# A minibinder against a cyanovirin-N domain-containing protein, change by change

The target was a cyanovirin-N domain-containing protein from the fungal family Hypoxylaceae, possibly just one domain of it: MKSLTNIFVATLGVTNGLANAQGLVTNCTWQTGFMSGSFLGMYCNNNNWAEYSYDWTWLDTNLCLTNYGGKLYPYVSGSYWSTCGNCAVRGSNVNYMLTCDCLNADGHFASSNYDLNRVVWNHDGILGCFNHIGNKTEKGPF

The starting design was a minibinder of 76 residues: EESLLEALFSDESGREEFPDLIKQLRRIRPKHRRKIIEAFAYSFKSNVAKDISDEVFSESLEEFIDYVLEILEEDQ

The two are predicted to dock like this:
Amino acid sequence: MKSLTNIFVATLGVTNGLANAQGLVTNCTWQTGFMSGSFLGMYCNNNNWAEYSYDWTWLDTNLCLTNYGGKLYPYVSGSYWSTCGNCAVRGSNVNYMLTCDCLNADGHFASSNYDLNRVVWNHDGILGCFNHIGNKTEKGPF
Amino acid sequence: EESLLEALFSDESGREEFPDLIKQLRRIRPKHRRKIIEAFAYSFKSNVAKDISDEVFSESLEEFIDYVLEILEEDQ
């Protein structure tokens, strides 16, 4: 008796997460973003304007991207960090570019970039991607 | 080696991003501004000014924070 009903609940949960995603640059201080290993961190608006305007949040970007033939590509738990390195992030009010050197099909490292704003979202001060939710702390790791 | 302020204004992306940072800081409560300014400095070093040594960064960080806070106070 668990077939269709449980499937619909699980599907709605995943679909609801995707339907609520907004790009990170909208409600985060993308200017504060940096990488610590595969983790992307920044201050994001937590919708608590009276108490905390911004929380520090961490998201493991391995959960968001894969390396497909030397190119960064959005894929749930794609683990791009195992074959990419020398990564850096740069944002604007409209995009948030991750640039890495990624191992390609020829066995060489090639520069690749991807707009994280297309895959990473902010919900109530926490970064996430797909069905993965990051964490938050009161202060950055400084 | 350049200080953090010198590196910021010698870099085209730093010059382009800084006015937007100031605009964003004006929209947040003053008590939260220092932590965001500090985080920006670490972000800029990590992503753009990688050649600044940890020693130079540490020595110029407070100067940078004070510079930004002074700009915000002048506009009040």
């Amino acid at each position: 008796m668990k077939s269709l009903t449980n499937i619909f609940v699980a599907t709605l949960g995943v679909t609801n997460g995707l339907a609520n995603a907004q790009g990170l640059v909208t409600n985060c201080t993308w200017q504060t973003g940096f990488m610590s290993g595969s983790f992307l961190g920044m201050y994001c608006n937590n919708n608590n304007w009276a108490e905390y305007s911004y929380d520090w949040t961490w998201l493991d970007t391995n959960l968001c991207l894969t390396n497909y033939g030397g190119k960064l590509y959005p894929y749930v738990s794609g683990s791009y960090w195992s074959t990419c390195g020398n990564c850096a992030v740069r944002g604007s009010n409209v995009n948030y570019m991750l640039t890495c050197d990624c191992l390609n099909a020829d066995g060489h490292f090639a520069s690749s970039n991807y707009d994280l704003n297309r895959v990473v979202w902010n919900h109530d001060g926490i970064l996430g991607c797909f069905n993965h939710i990051g964490n938050k702390t009161e202060k950055g790791p400084f | 080696e350049e200080s953090l302020l010198e590196a910021l204004f010698s870099d085209e992306s730093g010059r382009e991003e800084f006015p937007d940072l100031i605009k964003q800081l004006r929209r947040i409560r003053p008590k939260h501004r220092r932590k965001i300014i500090e985080a920006f400095a670490y972000s800029f070093k990590s992503n753009v000014a990688k050649d600044i040594s940890d020693e130079v960064f540490s020595e110029s960080l407070e100067e940078f924070i004070d510079y930004v806070l002074e700009i915000l106070e002048e506009d009040q």

The site on the target centred on a short helical stretch, W30, Q31 and T32, flanked by T29 and G33. Around it lay the aromatic side chains of F34, Y43, Y54, W56 and F142. Charge came from E51, in a loop leading to Y54, and from R90, on a strand.

The binder met this surface mainly with its second and third helices. Helix 2 lay against target T29, W30, Q31 and N93, while helix 3 ran from target S53 and Y54 across Y43 and T32 to G33 and F34. Every structure and binding effect described here was predicted by a model, and none is an experimental finding. Each trial started from the best design so far, called the working design, and was compared with it.

## Trial 1: A39S

A39S was predicted to underperform the starting design by a wide margin. Binder A39, in helix 3, had rested its methyl group against target T32 and Y43. With serine there, the binder could not be placed reliably on the target. A hydroxyl is costly to bury without a hydrogen-bond partner, which may be why so small a change mattered so much.

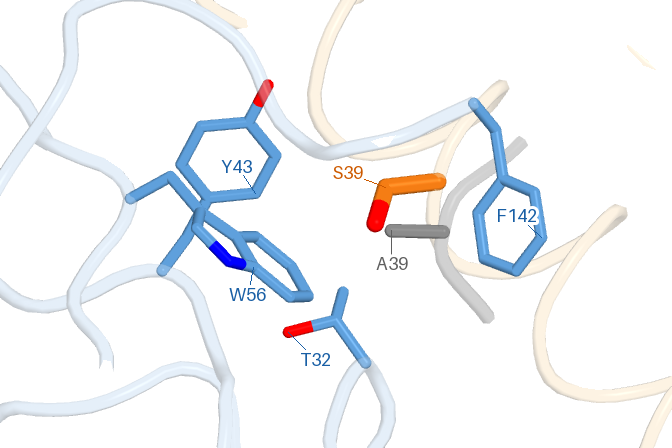
A39S, with the old side chain in gray, the new one in orange, and target T32, Y43, W56 and F142 in blue. Each close-up shows one of several predicted models, with close polar atoms joined by dashes; the description keeps to bonds found in a majority of the models.

## Trial 2: N47V

With N47V, the modelled grip on the target loosened. Binder N47, in helix 3, had formed a hydrogen bond to the backbone of target G33. A valine side chain cannot make that bond, and it only grazed target G33, V89 and R90, apparently too little packing to make up the loss.

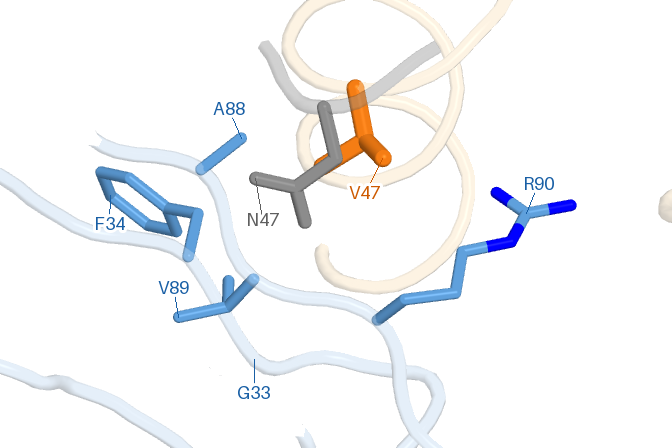
N47V beside target G33, F34, V89 and R90.

## Trial 3: I36Y

I36Y greatly weakened predicted binding. Binder I36, in helix 3, had nestled among target T29, Y43 and Y54. Tyrosine hydrogen-bonded to target T29 and lay against T29, T32 and Y43, but no longer met Y54. Binder K35 also lost its bond to the target Y54 backbone, and binder L21 came away from target Q31. The larger ring probably made room for itself at its neighbours' expense.

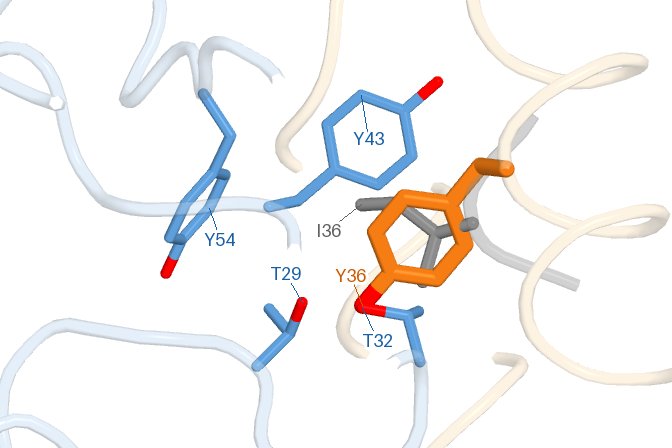
I36Y among target T29, T32, Y43 and Y54.

## Trial 4: I36V

I36V fell short of the starting design in the prediction. One carbon smaller than isoleucine, valine still reached target Y43 but not T29 or Y54, and binder L21 again lost target Q31. Together with the tyrosine result, this suggested a space that isoleucine fitted well, where shrinking cost less than adding a ring.

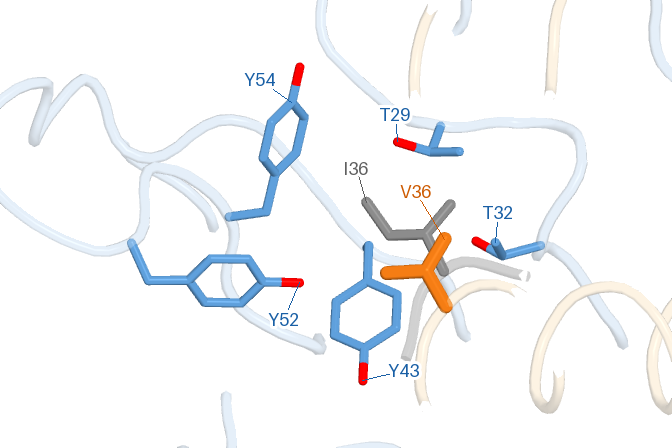
I36V with target T29, T32, Y43 and Y54.

## Trial 5: H32Q

H32Q tightened the predicted grip and was carried into the working design. Binder H32, in helix 3, had leaned on target S53. Glutamine kept that contact and added a hydrogen bond to the backbone of target Y54, while binder R29, in the preceding loop, gained a salt bridge with target E51. The flexible amide may have reached a backbone group that the rigid histidine ring could not.

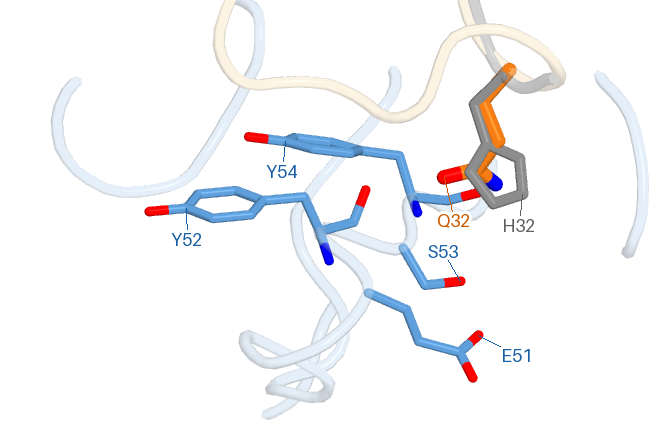
H32Q next to target E51, Y52, S53 and Y54.

## Trial 6: S13E, L21I, A39D and F40Y

Together, S13E, L21I, A39D and F40Y sharply weakened computed binding. Binder L21 and F40 had both touched target Q31, binder S13 had skimmed target R90, and binder A39 had sat against target T32 and Y43. No dependable bound arrangement emerged for the variant. Burying a charge at position 39 was a plausible cause, given the serine result, but the four changes could not be separated.

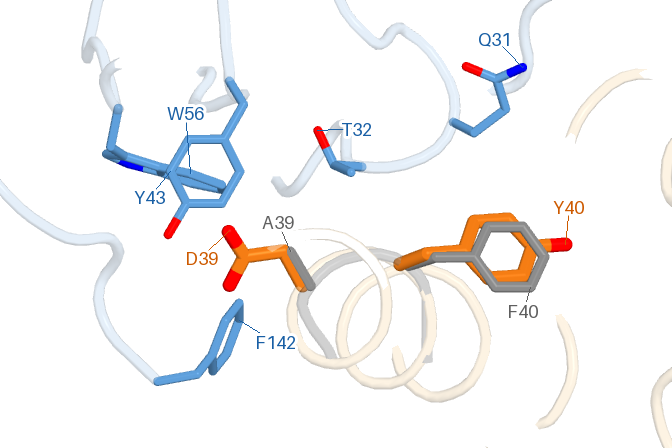
A39D and F40Y, laid onto the earlier design's pose, with target Q31, T32, Y43, W56 and F142.

## Trial 7: E16Q, E17H, R27L and S43T

The set E16Q, E17H, R27L and S43T was predicted to trail far behind the working design. In helix 2, binder E16 had paired with target R90, binder E17 had lain against target W30, and binder R27 had brushed target Y52. In helix 3, binder S43 had touched target T32 and hydrogen-bonded to the backbone of target Q31 and G33.

The variant's position on the target was too uncertain to read contacts from. Removing the charge near target R90 or crowding the target backbone with threonine's extra methyl could each have contributed, but neither was tested alone.

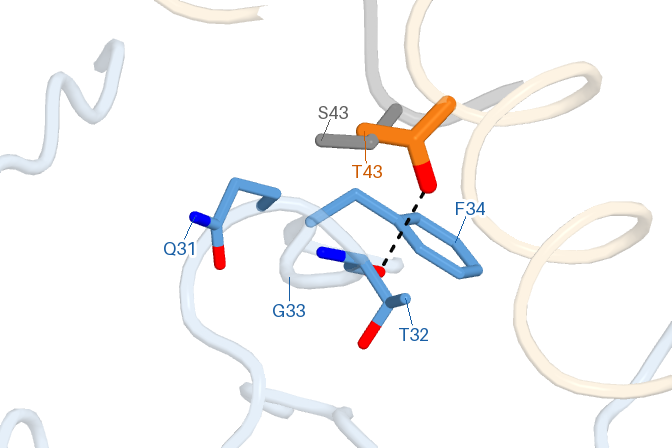
S43T against target Q31, T32, G33 and F34.

## Trial 8: E17D, L21F, Q24D and S46Q

With E17D, L21F, Q24D and S46Q, the modelled grip tightened, and all four changes joined the working design. Binder D17 stayed against target W30 and added a salt bridge with target R90, while binder F21 met target Q31 as leucine had.

Other contacts thinned. Binder position 24 gave up packing against target T29 for a light touch on target Q31, position 46 drew back to a faint contact with target F34, and binder I36 lost target Y54. The new salt bridge was an appealing explanation for the gain, but the credit belonged to the group.

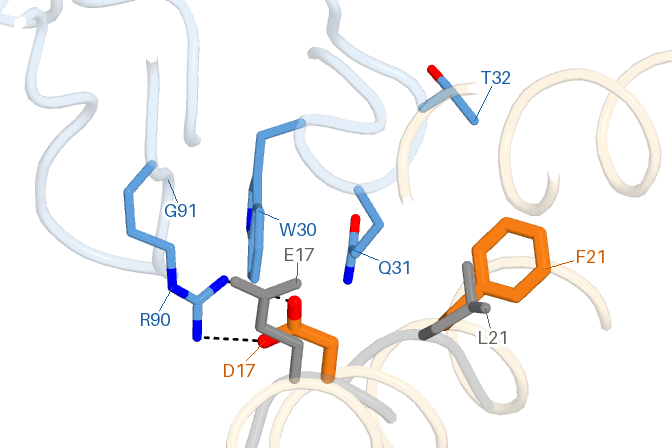
E17D and L21F with target W30, Q31, T32 and R90.

## Trial 9: A39L

A39L weakened predicted binding severely. Leucine kept alanine's contacts with target T32 and Y43 and extended to W56, P141 and F142. Binder D11 and V48 also picked up contacts with target R90. These additions did not explain the loss, and more contacts need not mean a better fit. Since serine had also fared badly, position 39 seemed to need a side chain both small and nonpolar.

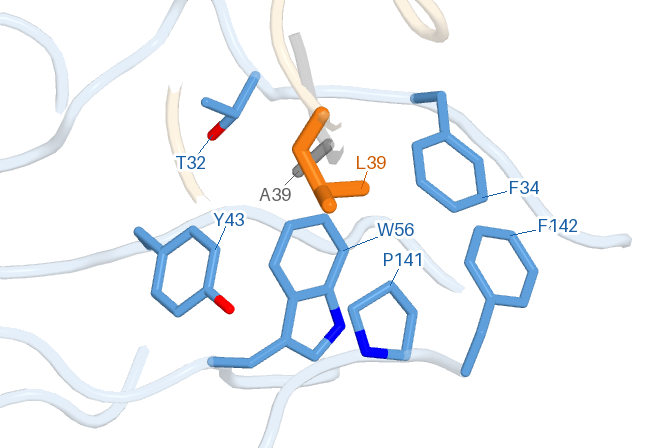
A39L among target T32, Y43, W56, P141 and F142.

## Trial 10: P19A

P19A roughly matched the working design in the prediction and was not kept. Neither proline nor alanine at this helix 2 position made lasting contact with the target. Binder S13 gained a hydrogen bond to target R90, and binder F21 reached target T29. Alanine generally suits a helix better than proline, but neither that nor the new contacts brought a clear benefit.

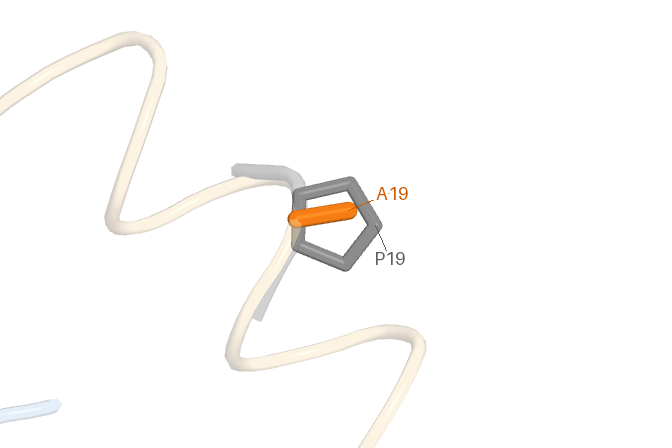
P19A, with no target residue near enough to be drawn.

## Trial 11: D20S

D20S firmed up the computed grip and became part of the working design. Binder D20, in helix 2, had hydrogen-bonded to target N93. Serine bonded instead to target Q31, through both its side chain and its backbone. Its small size may have let the helix settle closer to a residue that binder F21 and F40 also contacted.

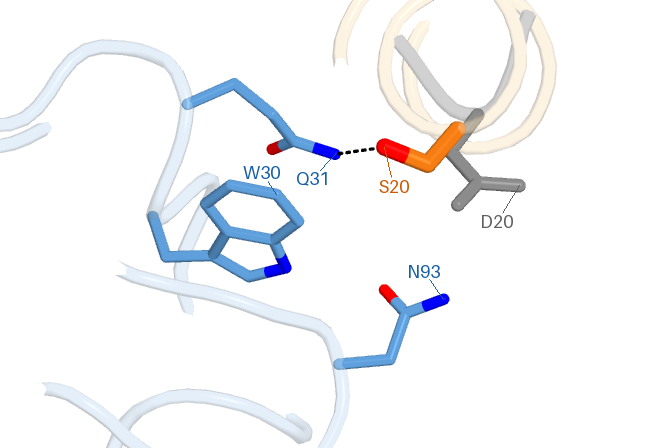
D20S near target W30, Q31 and N93.

## Trial 12: S20N

S20N weakened modelled binding, so serine stayed. Asparagine lost the hydrogen bonds to target Q31 and made only glancing contact with Q31 and N93. A new salt bridge between binder K31 and target E51 did not compensate. Asparagine is about the size of the original aspartate, which supported the idea that this position needed a short side chain as well as a polar one.

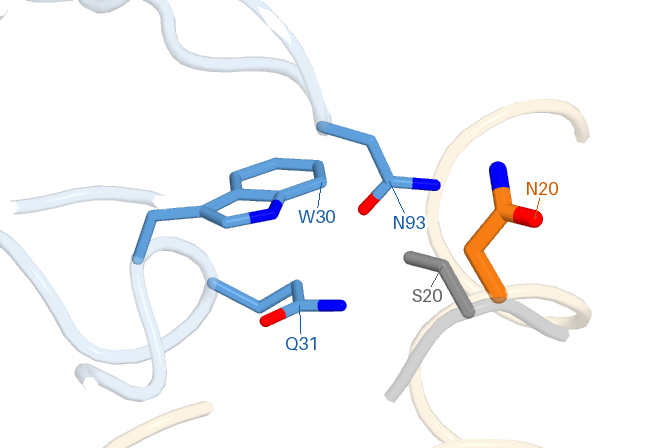
S20N near target W30, Q31 and N93.

## Trial 13: D17E, R27K, R29H and Q32W

The variant with D17E, R27K, R29H and Q32W was predicted to underperform the working design badly. Binder E17 kept the salt bridge with target R90 but left target W30, and binder K27 lost a slight contact with target Y52. Binder H29 gave up the salt bridge with target E51 and only brushed Y52. Binder W32 lay against target S53 and Y54 without glutamine's backbone bond.

Farther away, binder E16 lost target R90, and binder N47 switched from the backbone of target G33 to that of V89. Binder I36 and A39 gained some packing. The combined loss of polar contacts probably mattered, though no single change could be blamed.

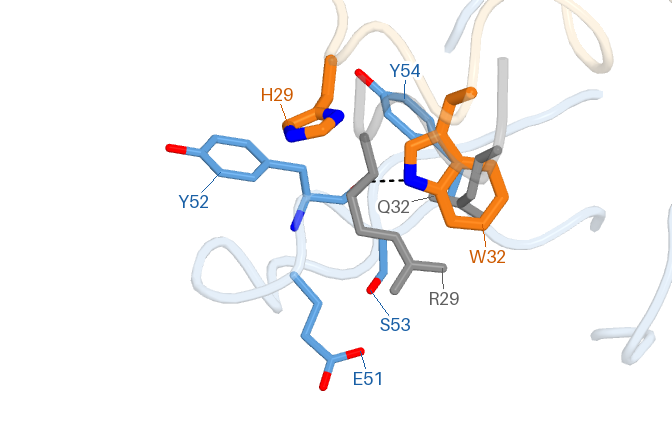
Q32W and R29H beside target E51, Y52, S53 and Y54.

## Trial 14: L4I, F21L, R29P and S43R

With L4I, F21L, R29P and S43R, the predicted grip slackened. Binder position 4, in helix 1, stayed out of the interface, and binder L21 still met target Q31. Proline at position 29 removed the salt bridge with target E51. Binder R43 kept the bond to the target Q31 backbone and lay across target T32 and F34, but neither it nor binder N47 now bonded to target G33. These losses may have outweighed new contacts from binder S20 to target W30 and from binder K35 to target Y54.

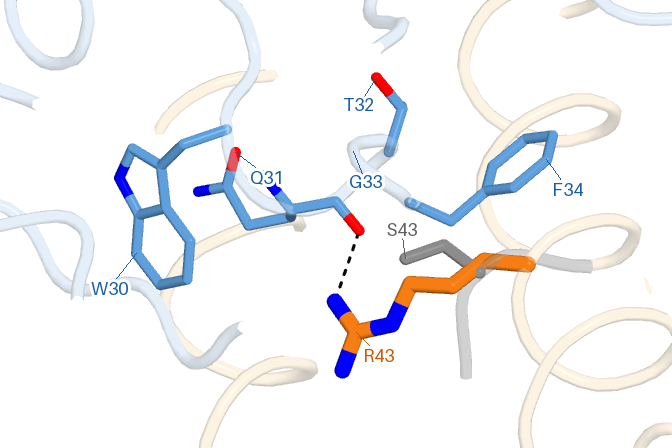
S43R with target Q31, T32, G33 and F34.

## Trial 15: D17Y

D17Y had essentially no effect on predicted binding, and aspartate was retained. Tyrosine preserved the contact with target W30 and exchanged the salt bridge with target R90 for a hydrogen bond to the backbone of target G91. One polar interaction seemed able to stand in for the other.

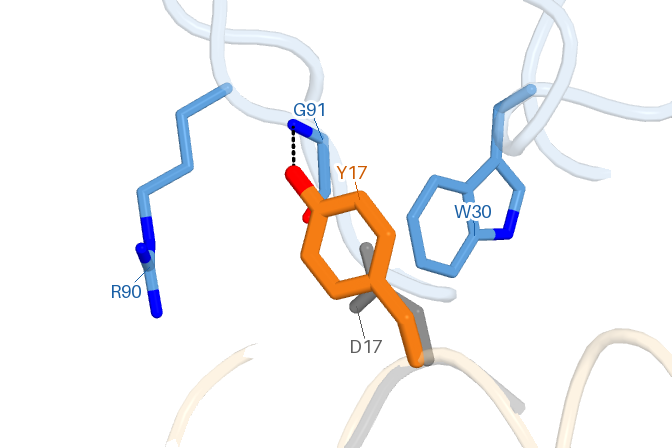
D17Y beside target W30, R90 and G91.

## Trial 16: Q32D

Q32D came out about level with the working design in the model, and glutamine stayed. Aspartate lost the packing against target S53 and Y54 but kept the hydrogen bond to the Y54 backbone. Binder K35 also bonded to that backbone, and binder A39 reached target F142. Glutamine and aspartate shared a bond that histidine and tryptophan lacked, suggesting that it mattered more here than bulk.

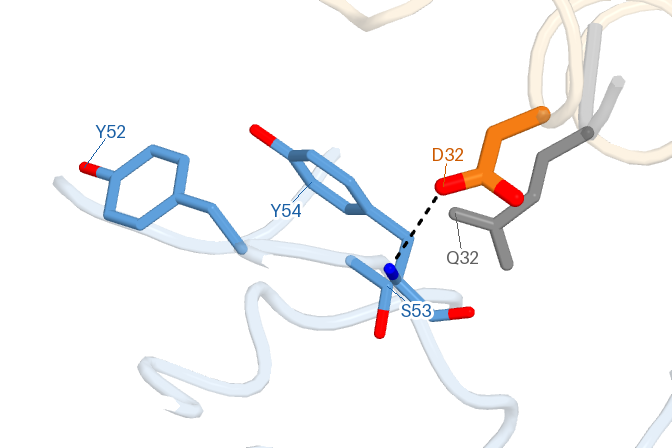
Q32D next to target Y52, S53 and Y54.

## Trial 17: S13E, D17N, F21L and S43R

The combination of S13E, D17N, F21L and S43R loosened the computed grip. Binder E13 rested against target R90, while neutral binder N17 kept target W30 but lost the salt bridge. Binder L21 remained on target Q31. Binder R43 covered target T32 and F34 and bonded to the backbone of G33 and V89, but no longer to that of Q31.

Binder S20, K35 and I36 gained contacts, yet binder N47 again lost its bond to target G33. Arginine may have displaced it, although both variants with S43R also carried F21L and other changes.

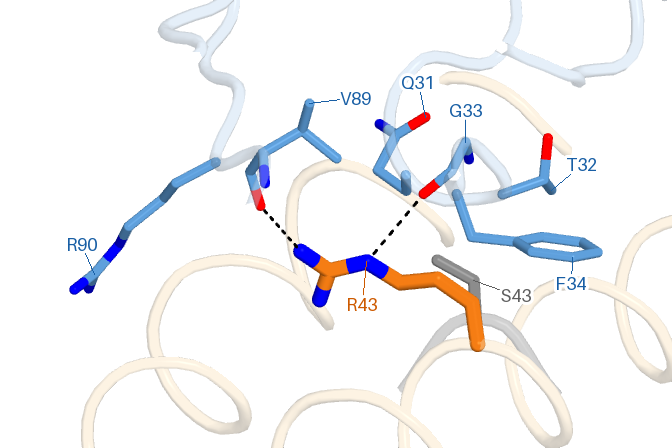
S43R with target T32, G33, F34, V89 and R90.

## Trial 18: D17F

D17F weakened predicted binding. Phenylalanine lay against target W30 and R90 but could form neither aspartate's salt bridge nor tyrosine's hydrogen bond. Because it differs from tyrosine only by a hydroxyl, the comparison suggested that binder position 17 benefited from a polar contact alongside its packing against target W30.

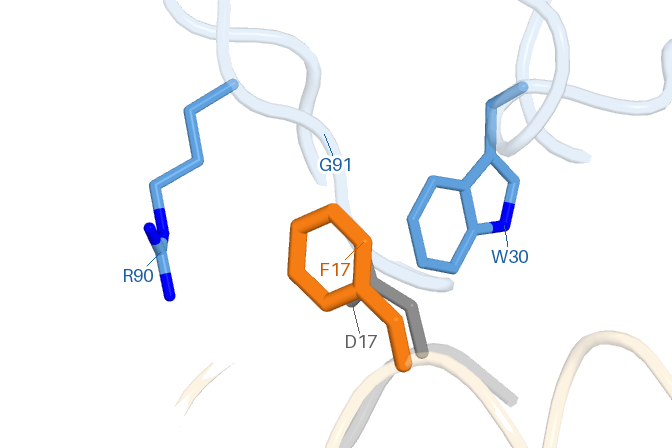
D17F beside target W30, R90 and G91.

## Trial 19: E16R, Q32L, K35V and A39L

The set E16R, Q32L, K35V and A39L was predicted to fall far below the working design, and no trustworthy complex emerged. Binder E16 had paired with target R90, which arginine would be expected to repel. Leucine could not supply the side-chain bond from binder Q32 to the target Y54 backbone. Binder K35 had only skimmed target Y43 and E138. A39L, facing target T32 and Y43, had been very costly alone and may have been enough to explain the result.

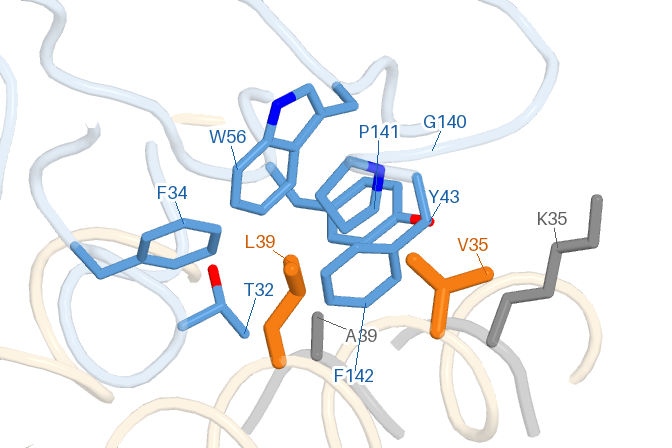
A39L and K35V, laid onto the earlier design's pose, with target T32, Y43, W56, P141 and F142.

## The final design

The best design overall was the working design from trial 11: EESLLEALFSDESGREDFPSFIKDLRRIRPKQRRKIIEAFAYSFKQNVAKDISDEVFSESLEEFIDYVLEILEEDQ

It carried H32Q from trial 5, then E17D, L21F, Q24D and S46Q from trial 8, and D20S from trial 11. It was predicted to bind far better than the starting design, and its interface was modelled with confidence. In that complex, binder D24 also hydrogen-bonded to target Q31.

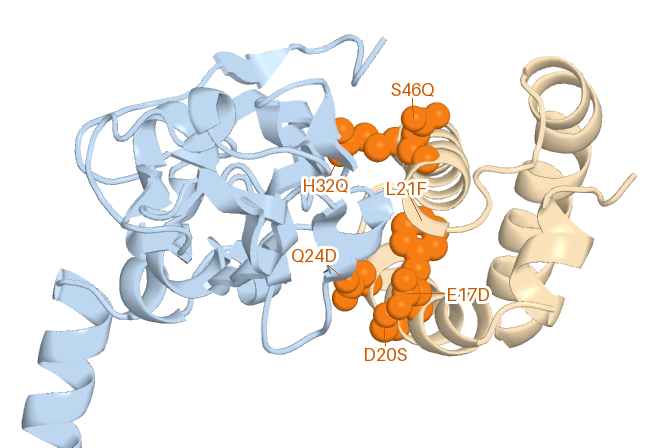
The whole final complex, with the target in pale blue, the binder in pale orange and the side chains that differ from the start as orange spheres.

## What this target wants from a binder

Along helix 3, the predictions favored closely sized nonpolar side chains: alanine at binder position 39 against target T32 and Y43, and isoleucine at 36 against target Y43. On either side, they favored polar groups that reached the target's backbone, with glutamine or aspartate at 32 for target Y54, serine at 43 for target Q31 and G33, and asparagine at 47 for target G33. Serine 43 was only ever changed alongside other residues, so its case was less certain.

Along helix 2, they favored a small hydrogen-bonding residue at 20 for target Q31, and a residue at 17 that both touched target W30 and made a polar contact. Salt bridges from binder E16 to target R90 and from binder R29 to target E51 rounded out the interface, as did packing from binder F21 and F40 on target Q31, binder I28 on target Y54, and binder Y42 on target F34 and F142. None of these supporting positions was tested alone.

The predictions weighed most heavily against added bulk or polarity at 39 and tyrosine at 36. They also disfavored a shorter side chain at 36, a longer one at 20, and purely hydrophobic replacements at 17 or 47.